# Side-chain swaps in a minibinder against a Hymenobacter HEPN protein

The binder covered a mostly helical surface of the HEPN AbiU2-like domain-containing protein from Hymenobacter, where aromatic and aliphatic side chains lay among amides and charged groups. The design was a 68-residue minibinder with three helices.

Target sequence: MEEAARIRDYLPRRFKNEREQEYINALWQAFEQNYLAGQYQFALLAYHMLFMSCVYCAIWQIKGNRKVLLENALILHQDEDKILNASSPFNFSEMQERAVFSLLRLVNCERQHIGKLKKLVDDRNNMAHANGNIYYTSEALANSKTREVLALLDIIHDLMRPVVQECFKQFLLNSHDPELREYPMEEDQIQEVLIYTNYFSPNNEEACLNFDLEPLRTHEHFDNMQSLFDKFCTIHADY

Starting binder sequence: MSDESSPLARLLQAIARPAGHNPRLIEAYDEFLQSYAPLVGRDDTPEARAAREQALDEFEEALERHAR

Co-folded model of the target and the binder:
Amino acid sequence: MEEAARIRDYLPRRFKNEREQEYINALWQAFEQNYLAGQYQFALLAYHMLFMSCVYCAIWQIKGNRKVLLENALILHQDEDKILNASSPFNFSEMQERAVFSLLRLVNCERQHIGKLKKLVDDRNNMAHANGNIYYTSEALANSKTREVLALLDIIHDLMRPVVQECFKQFLLNSHDPELREYPMEEDQIQEVLIYTNYFSPNNEEACLNFDLEPLRTHEHFDNMQSLFDKFCTIHADY
Amino acid sequence: MSDESSPLARLLQAIARPAGHNPRLIEAYDEFLQSYAPLVGRDDTPEARAAREQALDEFEEALERHAR
């Protein structure tokens, strides 16, 4: 159970959209209650949707920070409109999960790892089919599946690091002027424009703690960018 | 169980306490989880609210049919 809870480090701490927050809370409760009741198939079906939610947030970050690359990759793609017109990461759940994983090639995800992600879909389908088989009859088998999911999320997280850091760089460049930015207070600008808008997880925040400010040192407003960075680090540390 | 449960409480009840490993219930449960996900990201219009309520009603019906 404690190890399985690590999946929450790959999801936003909070969702601004109340319905998204409620759904994620319900998925976690479904996992926990079914796990504790020994109903591991039901628990792992909920866990799979938590996992897909992590992937959808990653795709959302690619969409926002690699837009031209994504648009070019989607020429003649059957799901082009769904991806480009999405107003929430959860809209991506209208695509087939296998198609969603292929978009991770935009961050250089290897075919071997995409194959493992697609195998998770096969495993979910086997659990969900009315075929008379009983899967994951023990706590140890359930724990092994959750570890497999977390290992793939660790891989995705590492691949997403450049996208997340570019997102943070653009945030500093676009948010340093208190008279031009949407929220005068740094804390509000960070929470609303960086974290909520991009669905930043605790692990995404951690990826930005060592952001290299040196290339920005000659910028006319470097001190404001340094102040934003320092405030971001303080907010993260206070959790 | 309160008949005046909010939509959130109904969602929690629908997915938190399945009745055993009934294959038909497992299939309906997975279908519900996947079909409900895109509905949480839509704008809060009357049509979106109706779609969420219909998904909950359909899964509650499945629980009644297959829980034994």

Each round applied a set of swaps to the best design so far. Structures were computed rather than measured, as was every verdict on whether binding rose, fell or held steady.

1. H21V, in the loop before helix 2, and G41A, at the end of that helix, were together predicted to be very harmful. Binder H21 had grazed target Q39 and Q41, and G41 had lain lightly against a patch including target F90 and N91. The variant could not be placed reliably on the target, so no new contacts were available to explain the loss. The starting design was kept.

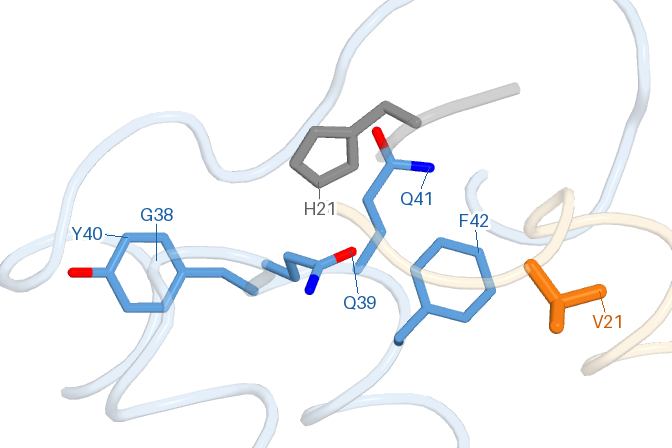
H21V overlaid on the earlier design's pose, with the old side chain gray, the new one orange and target residues including Q39, Q41 and F42 blue. Only one of the repeated predictions is pictured each time, with dashes for its possible hydrogen bonds; the discussion ignores those that don't recur across predictions.

2. P18V in the same loop and P23E in helix 2 came out behind in the prediction and were dropped. Position 18 lost a faint contact with target Q39, while E23 rested on target A130 as the proline had. The contacts changed little, so the cost may have come from losing the backbone rigidity that proline supplies.

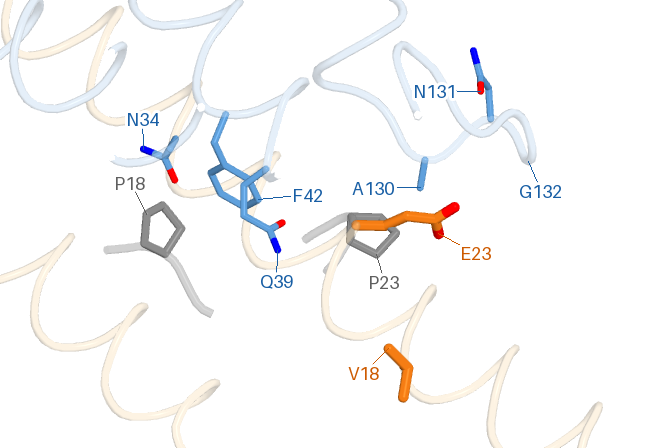
P18V and P23E with target Q39, F42, A130 and nearby residues.

3. I26L and D30L, both in helix 2, were predicted to be helpful and were carried forward. Position 26 stayed on target F42 and exchanged A128 for Q41. L30 gave up the aspartate's salt bridge to target R124 but packed against that residue, along with L45 and A128. A leucine plausibly suited these largely nonpolar surroundings better than a carboxylate, which is costly to bury, although neither swap was tested alone. Binder L12 also gained a backbone hydrogen bond to target N34.

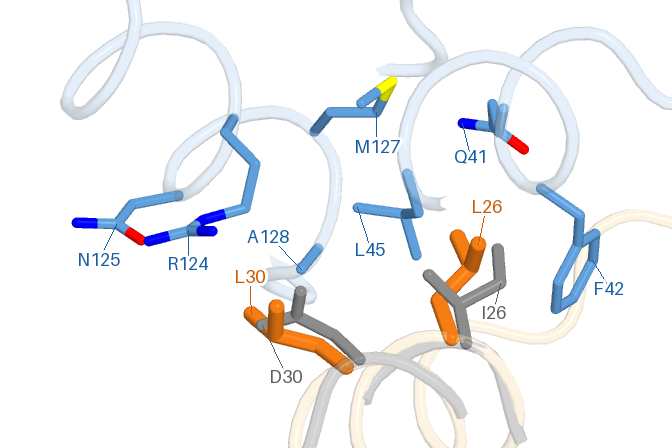
I26L and D30L beside target Q41, F42, L45, R124 and A128.

4. M1L at the N-terminus and P38E in helix 2 came out about level and were not retained. Position 1 had no lasting contact in either form. E38 added a backbone hydrogen bond to target S93 but brought its negative charge close to target E94. Elsewhere, new hydrogen bonds formed while binder D44 lost its salt bridge to target R19, so gains and losses may have cancelled.

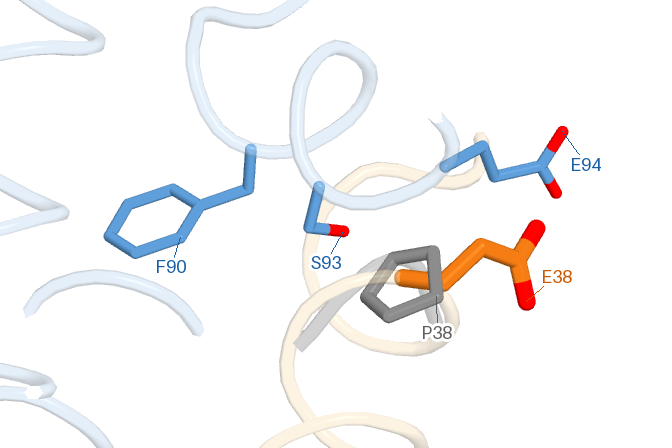
P38E next to target F90, S93 and E94.

5. M1V and the helix 2 swap L25I were expected to hurt, and both were discarded. Position 1 again stayed clear of the target. I25 still met target F42, but binder L12 lost its hydrogen bond to target N34. Position 25 was the likelier cause, perhaps because branching close to the backbone altered its fit against the aromatic ring.

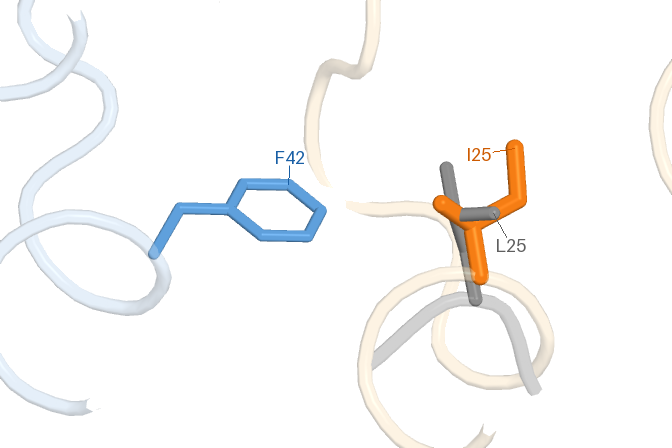
L25I against target F42.

6. The loop swap A16G, paired with P23A, came out far behind and was set aside. A16 had only brushed the target, and G16 gained a backbone hydrogen bond to target N34. However, A23 kept little of the proline's packing on target A130, and binder L33 lost its backbone hydrogen bond to target Y23. Both swaps allowed more backbone freedom, which may have made the bound shape harder to hold.

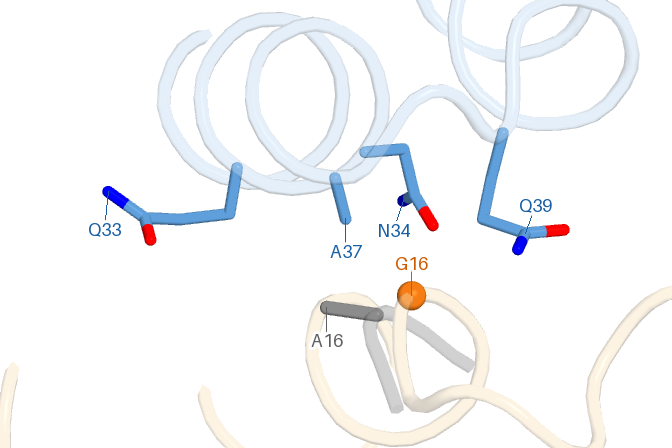
A16G near target Q33, N34, A37 and Q39.

7. I15T and G20Q in the loop, with P38R and G41A in helix 2, came out ahead and were all adopted. T15 preserved the packing on target F42 and added a hydrogen bond to N34, as suits a side chain bearing both a methyl and a hydroxyl. Position 20 stayed out of the interface. R38 lay against target S93 as well as the oppositely charged E94, and A41 packed against target F90 and N91, which glycine had only skimmed. Binder S5 and A16 also gained contacts, and no single swap could be credited.

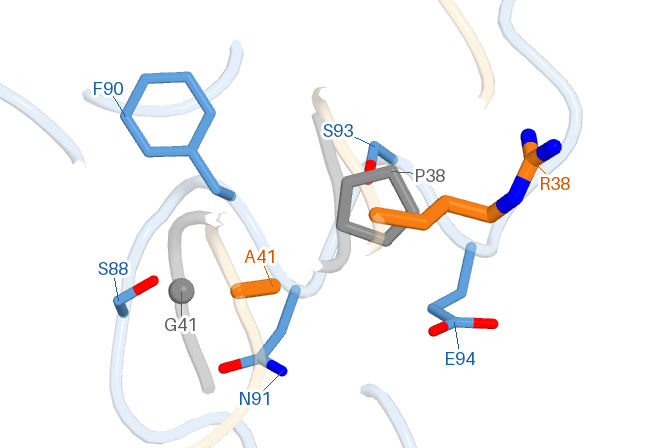
P38R and G41A with target S88, F90, N91, S93 and E94.

8. V40I and A41G, at the end of helix 2, were predicted to be harmless but brought no gain and were not kept. I40 held the valine's contacts with target R19, Y23 and F90, losing only E20. G41 traded packing for a backbone hydrogen bond to target N91. The alanine methyl therefore appeared dispensable, at least beside isoleucine.

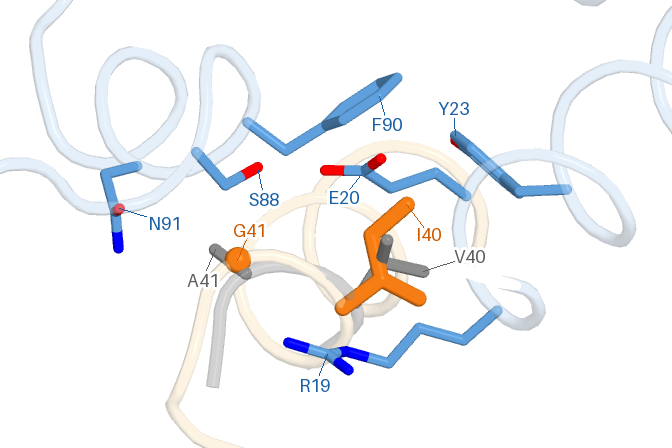
V40I and A41G among target R19, E20, Y23, F90 and N91.

9. A16R and R42K, in the loops flanking helix 2, left the prediction about unchanged, and the best design so far stood. R16 packed against target Q33 and A37 instead of Q33 and N34, keeping its backbone hydrogen bond to N34. K42 likewise kept the one to target R19. Bonds made through the main chain probably explained why these side chains could be exchanged.

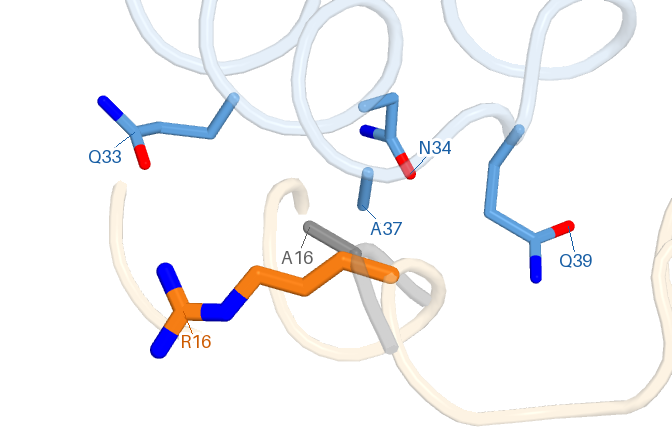
A16R beside target Q33, N34, A37 and Q39.

10. L8I in helix 1 and V40Y were expected to hurt badly and were rejected. L8 had packed against target Y23 and A26, whereas I8 scarcely reached the surface. Y40 still leaned on target R19 but lost the hydrogen bond to it and the packing with E20, Y23 and F90. Helix 1 also lost hydrogen bonding to target N34. The tyrosine may have been too bulky for the valine's site, though L8I could have shared the blame.

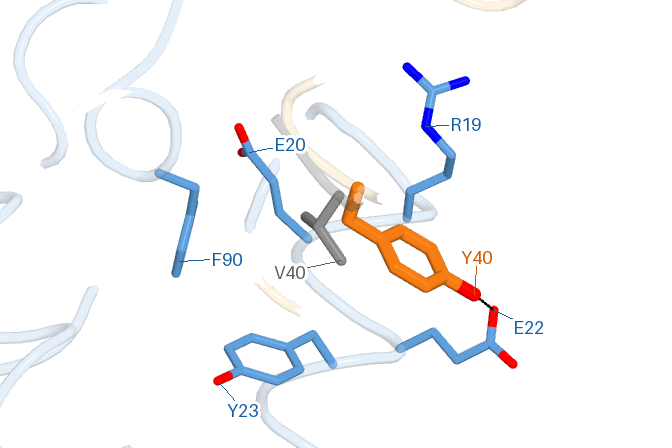
V40Y with target R19, E20, E22, Y23 and F90.

11. Q13N in helix 1 and H21V were predicted to be helpful and entered the best design so far. Q13 had hydrogen-bonded to target Q29. The shorter N13 bonded to the backbone of target A30 and stayed against Q33, possibly seating the helix more snugly. V21 gave up the histidine's hydrogen bond to target Q41 for glancing contacts. The design now held both swaps from round 1, so their effect seemed to depend on the surrounding sequence.

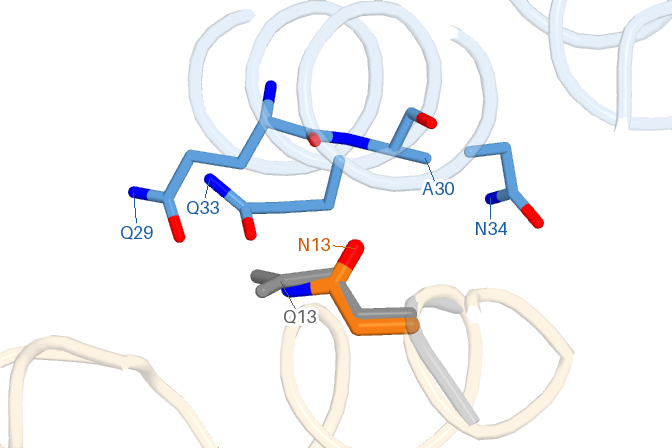
Q13N near target Q29, A30, Q33 and N34.

12. P18V and P23E, the pair from round 2, came out far behind on this sequence and were dropped. P18 had lightly touched target Q39 and P23 had rested on target A130, but the variant yielded no dependable bound arrangement. The repeated loss suggested that at least one proline helped shape the loop and the entry into helix 2.

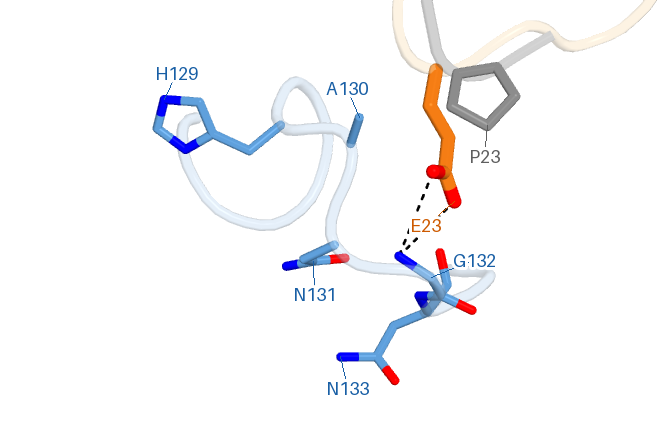
P23E beside the target stretch from H129 to N133.

13. A9T in helix 1 and A37M in helix 2 were predicted to be harmless, with no advantage, and were not carried forward. Position 9 moved from target A26 to Q29. The alanine at binder position 37 had packed only against target Y23, while the long, flexible methionine also reached M49, Y56, F90 and S93. Binder S6 and R38 each lost an interaction, which may have offset the wider packing.

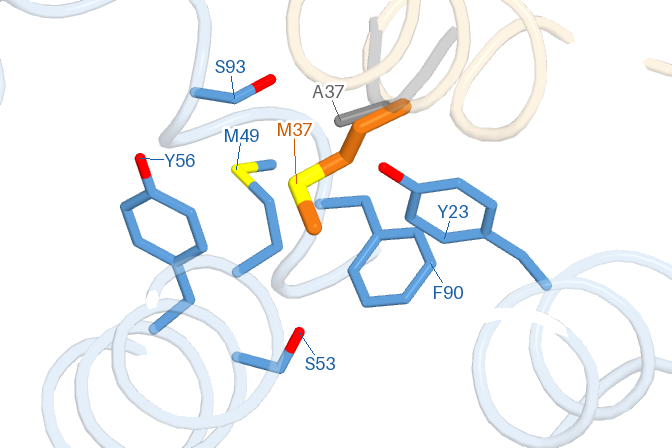
A37M among target Y23, M49, Y56, F90 and S93.

14. L25F and Q34E, both in helix 2, came out behind and were discarded. F25 remained on target F42. Binder Q34 had made only marginal contacts, whereas E34 formed a salt bridge with target R124 but also approached the acidic E97. Packing was lost between binder P23 and target A130, and between binder L30 and target L45. Charge repulsion, the larger ring or both may have outweighed the salt bridge.

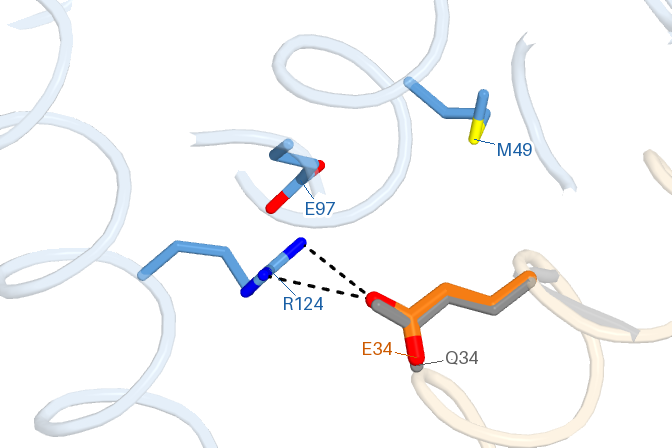
Q34E with target M49, E97 and R124.

15. The helix 2 swaps P23L and L33K were predicted to be very harmful and were not kept. P23 had sat on target A130, and L33 had packed against target L45 with a backbone hydrogen bond to Y23. No trustworthy placement emerged for the variant. A charge on a nonpolar patch was one plausible cause, and removal of the proline was another.

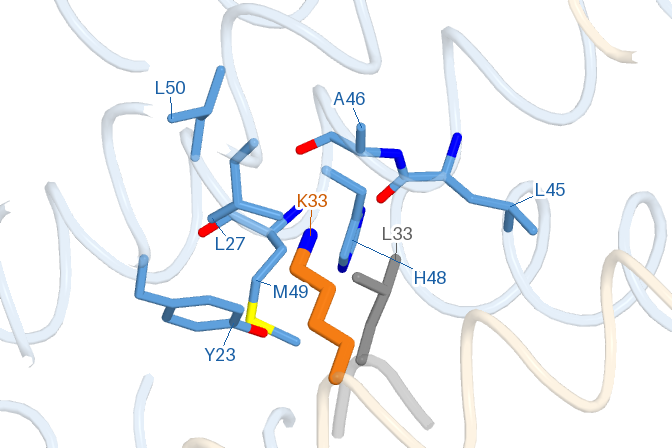
L33K overlaid on the earlier design's pose, near target Y23, L45 and M49.

16. A16Q and L30A were expected to hurt, leaving the best design so far in place. Q16 packed against target Q33 and A37 but lost the backbone hydrogen bond to N34. The alanine at binder position 30 still touched target L45 but no longer reached R124 or A128, and binder L26 also lost A128. This was consistent with round 3 in favoring a larger nonpolar residue at position 30, although the swap was again not isolated.

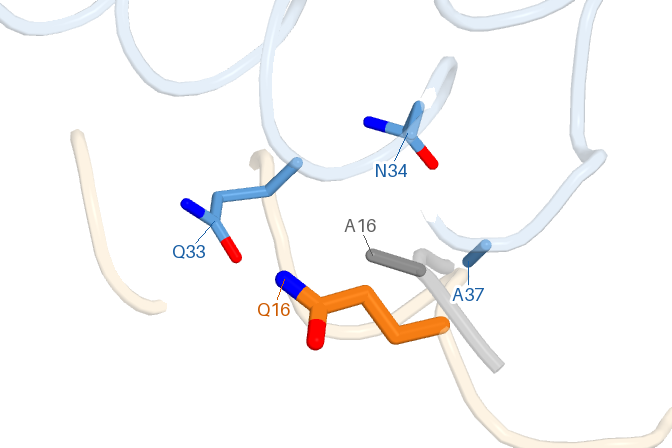
A16Q next to target Q33, N34 and A37.

The best design overall came from round 11. It carried Q13N, I15T, G20Q, H21V, I26L, D30L, P38R and G41A, and came out far ahead of the start in the prediction, with a confidently modelled interface.

Final binder sequence: MSDESSPLARLLNATARPAQVNPRLLEAYLEFLQSYARLVARDDTPEARAAREQALDEFEEALERHAR

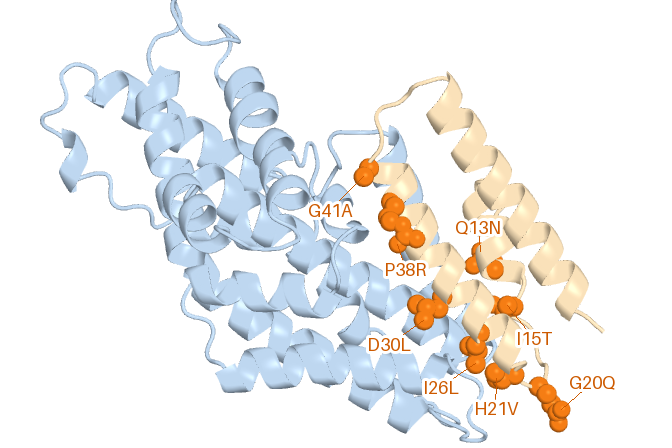
The final complex, with the target pale blue, the binder pale orange and side chains that differ from the start as orange spheres.

The predictions favored a binder whose helix 2 presented a largely nonpolar face. Binder L25, L26, Y29, L30 and L33 covered the patch formed by target F42, L45 and A128. Binder Y36, A37 and V40, joined by L8 from helix 1, gathered around target Y23, with valine or isoleucine acceptable at position 40. The favored designs also had short polar side chains at binder positions 13 and 15, hydrogen-bonded to target A30 and N34, and a proline at position 23 against target A130. Binder positions 9, 37, 38 and 42 tolerated the alternatives tried.

The predictions disfavored every variant that replaced binder P23 or L25. They also went against variants with tyrosine at 40, lysine at 33, glutamate at 34 or alanine at 30, and an added salt bridge or broader packing did not ensure a predicted gain. Because swaps always came in groups, these preferences for individual positions remained inferences.